The starting design was a 121-residue nanobody (VHH) directed at a bacterial glyoxalase/bleomycin resistance protein/dioxygenase, and it sat with its three CDRs and the adjoining framework against one helix of the target. All structures and binding effects described here were computed rather than measured, and may be mistaken.

Target sequence: MKIEHFACQVADADAVASWYSQHLGFTVKRSGEAGYPMHFLLDQSGEVMIEFYTNPSIETPVYSAMNPLVFHIAFVCDDPETTTTRLCAAGAALVSGPDETAAGDKLAMLRDPWGLAIQLCQRATPML

Starting nanobody sequence: EVQLVESGGGLVQPGGSLTLSCAASGFTFSDYVMAWYRQAPGKKRELVAGINNVGHTYYADSVKGRFTISRDNAKNSVYLQMNSLRAEDTAVYYCAAIIYDERLKKWKLYWGQGTLVTVSS

Folding the sequences together gives this model.
């Protein structure tokens, strides 16, 4: 089994898709029809997608109220300090870090402009 | 070669103001994120404020409402206006640039040498 995608209900799927494409290097693989904003975003690996949609029949979570340890999306990151600054200048908010763990990993936790928790991971020994 | 030269640091009383400046050269200034970091004695360097190529700004919670970052693309300069200064703002302040290296396919962070700000009675 391989992960094909994760899906998130968001208030503005078009704006979310644009932000991840512009700042995190995602590409739009597939989009929904008129009246149903939905985008499958392919990450830079070409193997995993995030689906963002605005379904009017579903309540959108207040992501900023969720503890990041309940749910977050973690990215392989070459330079968490540089990336944190770049994303914050693009509307993200810093939650914690970048900090080095006892294992030598450098980790930063942010929220995207809609409050969704995202983590930047520079592992001492790459896991992927 | 990328060069970042800070100026405007000094000694100021609590509640006072200072303006830091950073003159940049060696890259296309208008294309990239500029930032200010600071490092207090015995602490790690922390992001204070950032400004991207289209003028979007970011501020650390500790400085929101007191500090203002700005850029002048015609002068290749970035500024930090610091108002209502407090003792905890005492630090070496560093200008930084985040530049994309096309050969390496990576964002790189460049630093100035820093300017000291001391807030003391």
């Amino acid at each position: 089994m391989k992960i094909e995608h994760f899906a998130c209900q968001v208030a503005d799927a078009d704006a979310v898709a644009s932000w991840y494409s512009q700042h995190l290097g995602f590409t739009v693989k597939r989009s929904g029809e008129a009246g149903y904003p939905m985008h499958f975003l392919l990450d830079q690996s070409g193997e995993v997608m995030i689906e963002f949609y605005t379904n009017p029949s579903i309540e959108t979570p207040v992501y900023s109220a969720m503890n990041p340890l309940v749910f977050h999306i973690a990215f392989v990151c070459d330079d968490p300090e540089t990336t944190t600054t770049r994303l914050c200048a693009a509307g993200a908010a810093l939650v914690s870090g970048p900090d080095e763990t006892a294992a030598g990993d450098k980790l930063a936790m942010l929220r995207d402009p809609w409050g969704l928790a995202i983590q930047l991971c520079q592992r001492a020994t790459p896991m992927l | 070669e990328v060069q970042l030269v800070e100026s405007g640091g000094g000694l100021v009383q609590p509640g006072g103001s200072l303006t830091l400046s950073c003159a940049a050269s060696g890259f296309t200034f208008s294309d990239y994120v500029m930032a200010w970091y600071r490092q207090a004695p015995g602490k790690k360097r922390e992001l204070v404020a950032g400004i991207n190529n289209v003028g979007h700004t970011y501020y650390a919670d500790s400085v929101k409402g007191r500090f203002t970052i700005s850029r002048d693309n015609a002068k290749n300069s970035v500024y930090l206006q610091m108002n209502s200064l407090r003792a905890e703002d005492t630090a070496v302040y560093y200008c930084a640039a985040i530049i994309y290296d096309e050969r390496l396919k990576k964002w790189k962070l460049y630093w100035g040498q820093g300017t000291l700000v001391t807030v003391s009675s």

Residues were numbered sequentially along each chain, not by an antibody scheme. Binder V33 in CDR1 and N52 in CDR2 met target A89, while binder Y58 lay on target C88. In CDR3, I98, W107 and L109 together covered target E81, T82, T85 and R86. From the framework, Y37 touched target E81 and hydrogen-bonded to target T85, L47 rested on the same threonine, and K44 formed a salt bridge with target D99. Each design was made from, and compared with, the best one so far, termed the baseline.

The first design replaced N with M at position 52, where the asparagine had touched target A89 and hydrogen-bonded to its backbone. In silico, affinity declined sharply relative to the baseline. The variant could not be placed reliably on the target. Methionine is longer and lacks the amide, so loss of the backbone hydrogen bond was a likely cause.

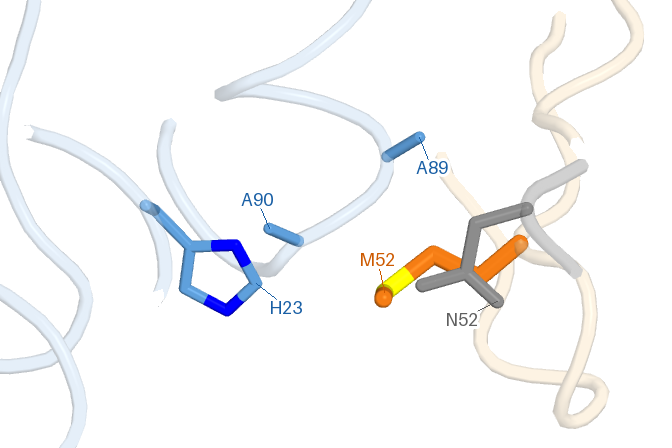
N to M at binder position 52 near target H23, A89 and A90, with the old side chain in gray, the new one in orange and target residues in blue. In every panel, a dashed line is a polar contact in that particular model; the text counts only contacts that most of the models share.

The replacement of K with G at position 105 removed a CDR3 side chain that had no persistent contact with the target. Our model estimated that it left binding essentially unchanged, and the baseline was retained. Glycine made no lasting contact either, suggesting that the position contributed little in this pose.

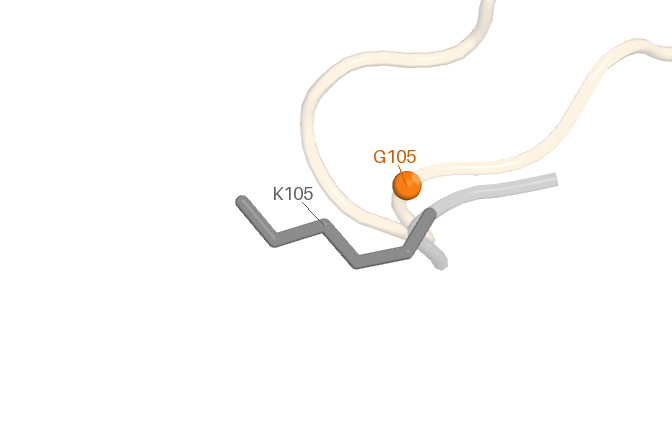
K to G at binder position 105, with no target residue near enough to be drawn.

Another design changed N to Y at position 52, again removing the amide that bonded to the backbone of target A89. For this binder, the replacement was predicted to hinder binding severely. No dependable pose emerged. As with methionine, the site probably could not accommodate a larger side chain in place of a short hydrogen-bonding one.

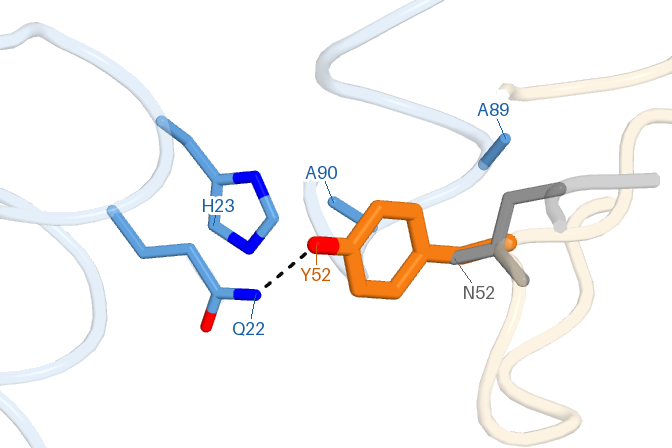
N to Y at binder position 52, beside target Q22, H23, A89 and A90.

The change of Y to W at position 58 enlarged the CDR2 ring that lay on target C88. The variant's modelled grip was about as tight as before, and tyrosine was kept. Tryptophan preserved the contact and also reached target L94, but the added nonpolar surface apparently brought no net benefit.

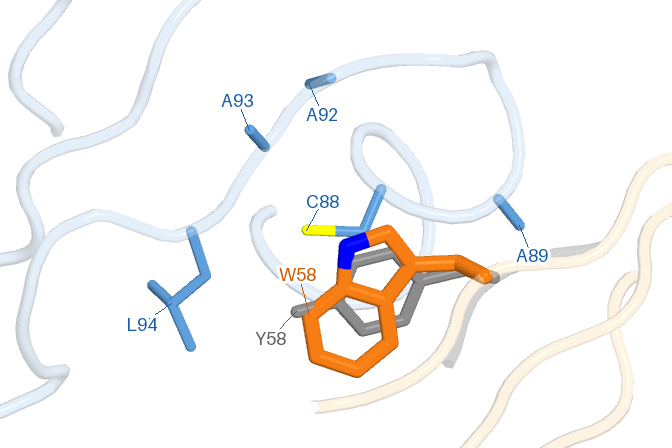
Y to W at binder position 58, with target C88, A89 and L94 among the residues drawn.

At position 107, W was replaced with T, removing an indole that had rested against target R86. This greatly weakened predicted binding. The complex no longer had a well-defined arrangement, plausibly because threonine offered the arginine neither a broad aromatic face nor an opposite charge.

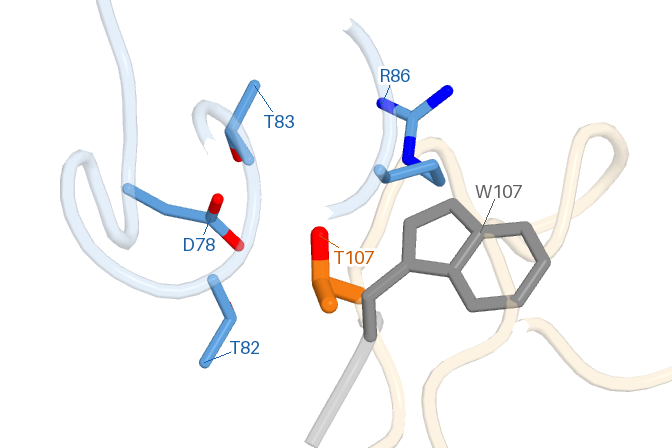
W to T at binder position 107, near target D78, T82, T83 and R86.

One design combined I to L at position 98 with R to S at position 103. The isoleucine had lain against target T82 and T85, whereas the arginine had no regular partner. With both replacements, the binder was expected to grip about as tightly as the baseline, and neither was adopted. Binder L98 touched target T82 and R86, and binder N52 lost its packing against target A89. A similar aliphatic side chain seemed to redistribute the contacts without improving them.

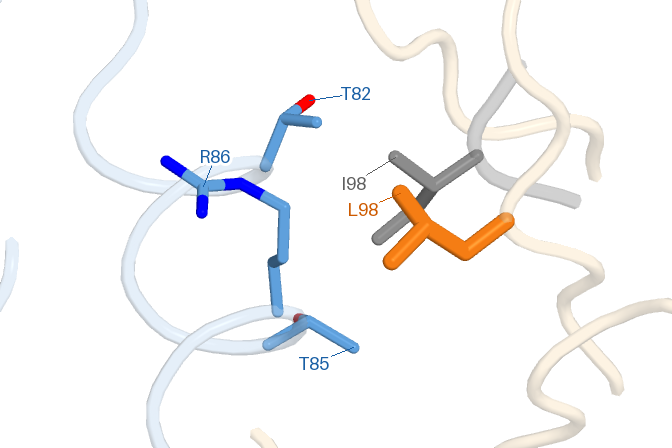
I to L at binder position 98, facing target T82, T85 and R86.

The next design paired K to N at position 106 with L to S at position 109. The lysine had only grazed target D78, and the leucine had covered target E81 and T82. Computed affinity was on par with the baseline, which stayed in place. Binder N106 hydrogen-bonded to target D78, binder S109 did so to target T82, and binder V33 gained contact with target R86. The polar bonds may have offset the lost leucine packing, although the two replacements were not assessed separately.

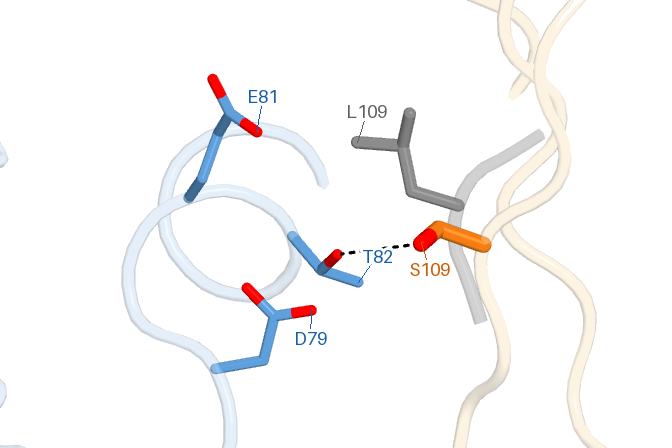
L to S at binder position 109, near target D79, E81 and T82.

Replacing I with H at position 98 altered the side chain seated on target T82 and T85. Our model estimated that this diminished binding greatly. It found no convincing pose, perhaps because a flat, polar imidazole fitted poorly where isoleucine or leucine could lie closely against the helix.

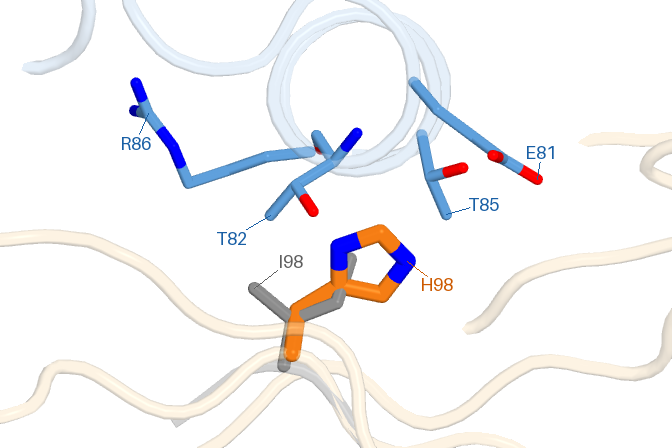
I to H at binder position 98, overlaid on the baseline pose with target E81, T82, T85 and R86.

In CDR2, H was changed to L at position 56, which had made only glancing contact with target A89. For this binder, the replacement was predicted to be roughly neutral, and it was not carried forward. Leucine settled against target A90, but this small, probably peripheral contact appeared to add little.

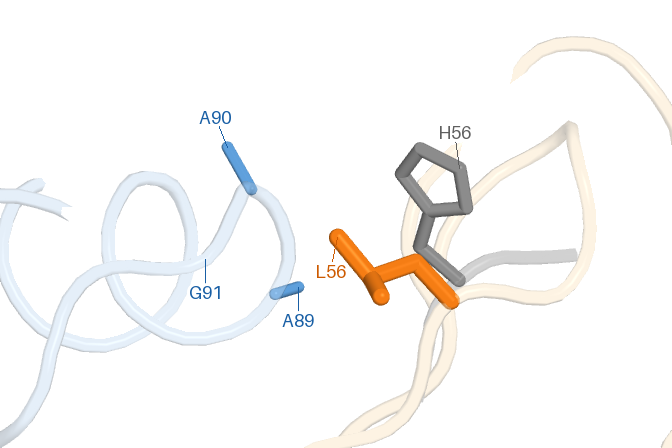
H to L at binder position 56, beside target A89, A90 and G91.

The replacement of W with D at position 107 put a short acidic side chain where the indole had met target R86. The variant's predicted grip was tighter than before, and it became the baseline. Aspartate formed a salt bridge with the arginine. Since the similarly small but neutral threonine had fared badly, the gain most likely came from charge pairing rather than reduced bulk.

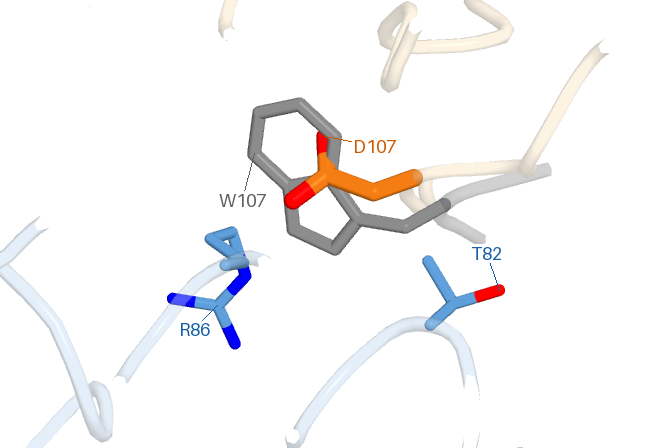
W to D at binder position 107, with target T82 and R86.

On that background, N to M at position 52 was combined with L to T at position 109. The asparagine had bonded to the backbone of target A89, and the leucine had contacted target E81 and T82. The pair greatly weakened computed binding and yielded no reliable pose. Methionine alone had done the same earlier and could account for the result, leaving the effect of threonine unresolved.

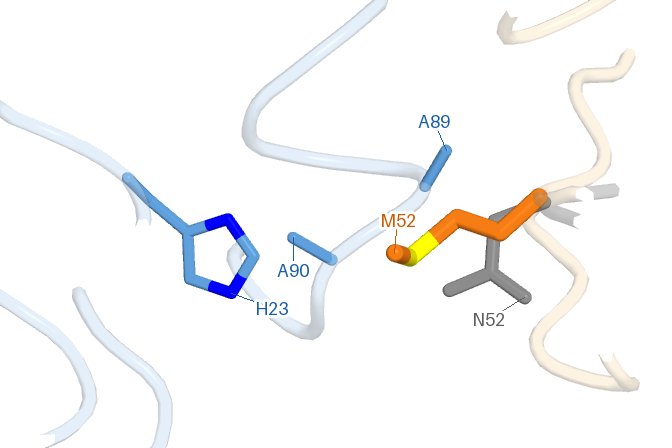
N to M at binder position 52, shown with target H23, A89 and A90.

A single replacement, L to I at position 109, moved the branch point of the side chain lying on target E81 and T82. Once it was made, the binder was expected to grip more tightly than the baseline, so I109 was carried forward with D107. Isoleucine retained only the contact with target T82. Elsewhere, binder Y100 gained a hydrogen bond to target Q44 and contact with target R86, binder K106 came against target D78, and binder V33 left target A89. The β-branched residue may have seated CDR3 differently, letting its neighbours engage.

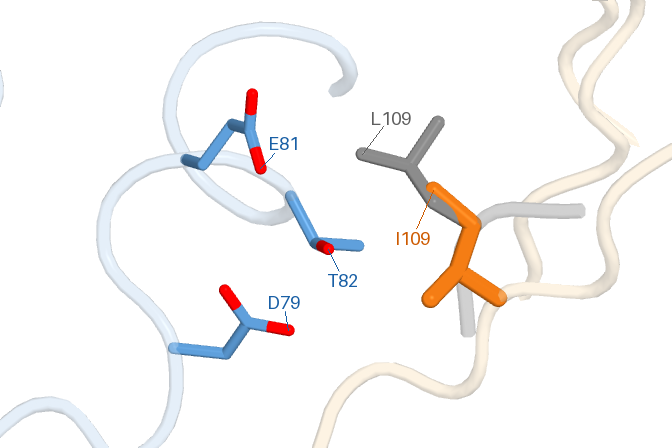
L to I at binder position 109, next to target D79, E81 and T82.

The following design changed I to W at position 51, a CDR2 residue that scarcely reached target A89. In silico, affinity declined relative to the baseline. Tryptophan made no sustained contact with the target, so the contacts did not explain the loss, although its bulk might have disturbed the loop carrying binder N52.

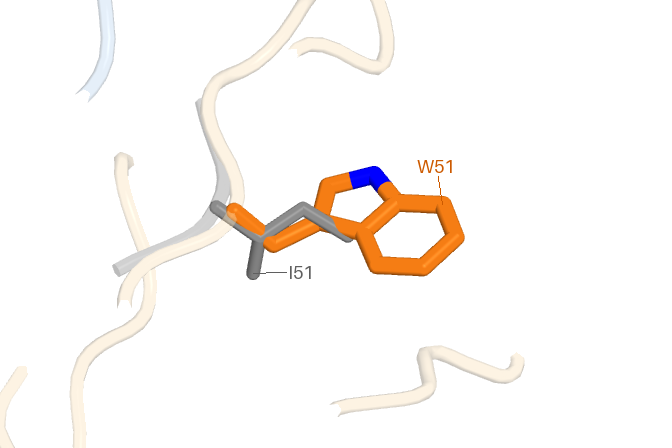
I to W at binder position 51, with no target residue within drawing range.

At position 109, I was then replaced with Y, putting an aromatic ring where the isoleucine had met target T82. Our model estimated that this diminished binding severely. The nanobody had no well-supported placement. Leucine, isoleucine and, in a paired design, serine had all been accommodated here, so tyrosine was probably too large.

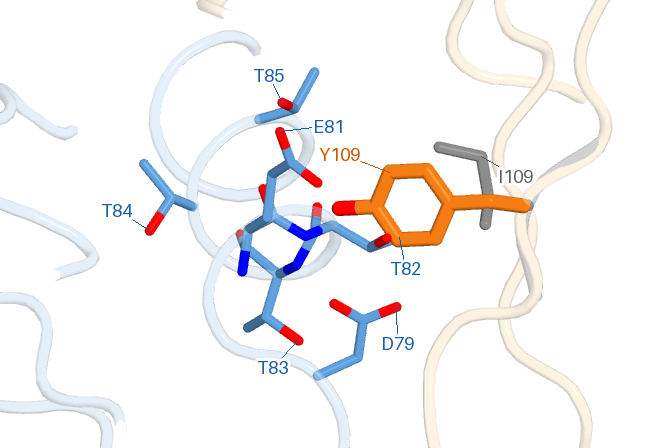
I to Y at binder position 109, overlaid on the baseline pose with target D79 and E81 through T85.

Another design returned D to W at position 107. In the baseline, the aspartate lay against target T82 and R86, hydrogen-bonded to target T83 and formed the salt bridge with target R86. For this binder, the replacement was predicted to hinder binding strongly. Tryptophan kept only packing against the arginine. Binder V33 regained target A89, but binder Y100 lost target Q44 and R86, and binder Y37 lost its packing against target T85. The aspartate thus seemed to support neighbouring contacts as well as making its own.

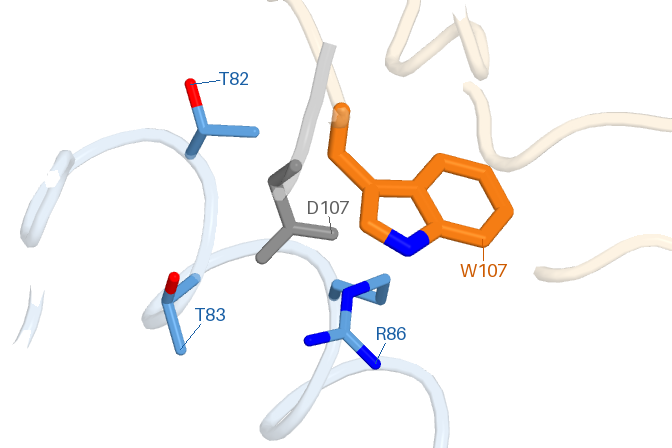
D to W at binder position 107, near target T82, T83 and R86.

The replacement of Y with I at position 58 was made together with K to G at position 105. The tyrosine had rested on target C88, and the lysine by this stage lay against target Q44. The variant's modelled grip was tighter than before, and both replacements entered the baseline. Binder I58 contacted target T85, C88 and A89, while G105 only brushed target Q44. Binder Y100 additionally reached target L24 and G25, whereas binder Y37 lost its packing against target E81 and T85, and binder K44 lost its salt bridge with target D99. Isoleucine may have fitted the helix more closely, and glycine may have relaxed CDR3. Glycine alone had been neutral, but on a different baseline, so neither replacement could be given sole credit.

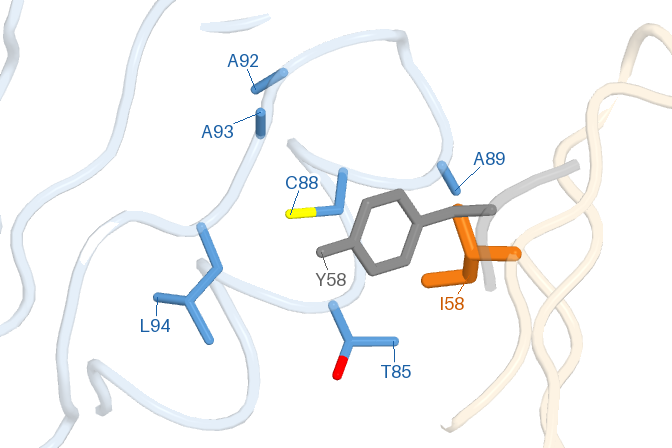
Y to I at binder position 58, with target T85, C88 and A89 among the residues drawn.

A further design joined H to L at position 56 with I to E at position 98. The histidine had been marginally in contact with target A89, while the isoleucine now spanned target T82, T85 and R86. With both changes, the binder was expected to grip far more loosely than the baseline. No credible pose was obtained. Because leucine at position 56 had been tolerated earlier, glutamate was the likelier cause, as burying a carboxylate can be costly even near an arginine.

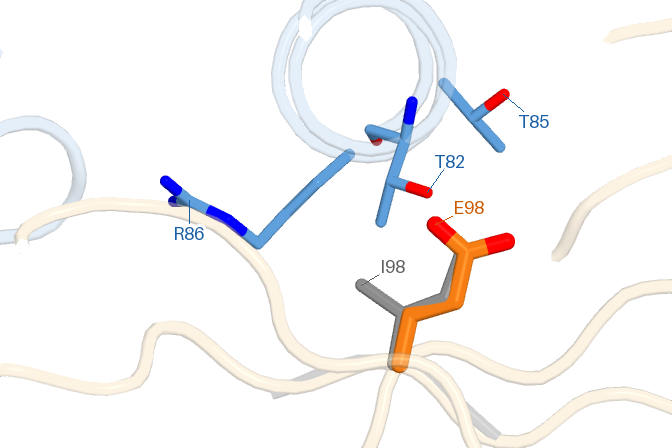
I to E at binder position 98, overlaid on the baseline pose with target T82, T85 and R86.

The change of D to W at position 107 was also made on the baseline containing I58 and G105. Here the aspartate touched target T82, T83 and R86, with a hydrogen bond to T83 and a salt bridge to R86. In silico, affinity fell far below that of the baseline. This time the variant could not be positioned with confidence, consistent with the carboxylate serving as an anchor for CDR3.

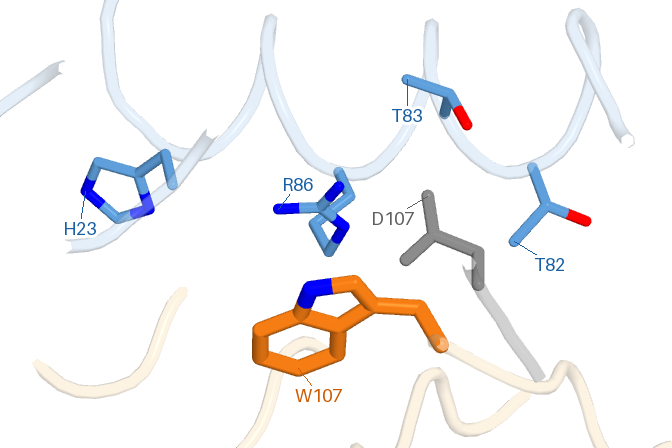
D to W at binder position 107, beside target H23, T82, T83 and R86.

The best design overall carried Y to I at position 58, K to G at position 105, W to D at position 107 and L to I at position 109. It was predicted to bind far better than the starting design, and its interface was modelled with confidence.

Its sequence was: EVQLVESGGGLVQPGGSLTLSCAASGFTFSDYVMAWYRQAPGKKRELVAGINNVGHTIYADSVKGRFTISRDNAKNSVYLQMNSLRAEDTAVYYCAAIIYDERLGKDKIYWGQGTLVTVSS

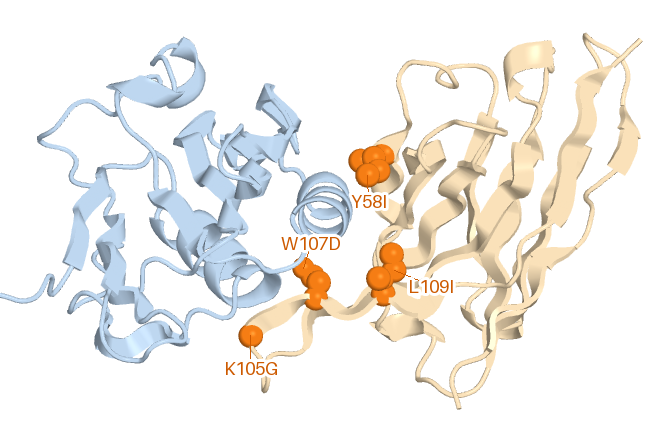
The whole final complex, with the target in pale blue, the binder in pale orange and the side chains that differ from the start as orange spheres.

Taken together, the predictions favored a binder that covered the target helix from T82 to A89 with aliphatic side chains and secured it with well-placed polar ones. The clearest polar preferences were aspartate at binder position 107, paired with target R86 and T83, and asparagine at position 52, bonded to the backbone of target A89. Isoleucine suited binder positions 98 and 109 and, alongside G105, position 58, while leucine also appeared acceptable at 98. In the best design, binder Y37 and L47 held target T85, binder Y100 reached target L24, G25, Q44 and R86, and binder K106 formed a salt bridge with target D78, although none of these was varied alone. The predictions disfavored larger side chains at binder positions 51 and 52, histidine and probably glutamate at 98, threonine or tryptophan at 107, and tyrosine at 109. On this target, they rewarded matched charge and close fit over added bulk.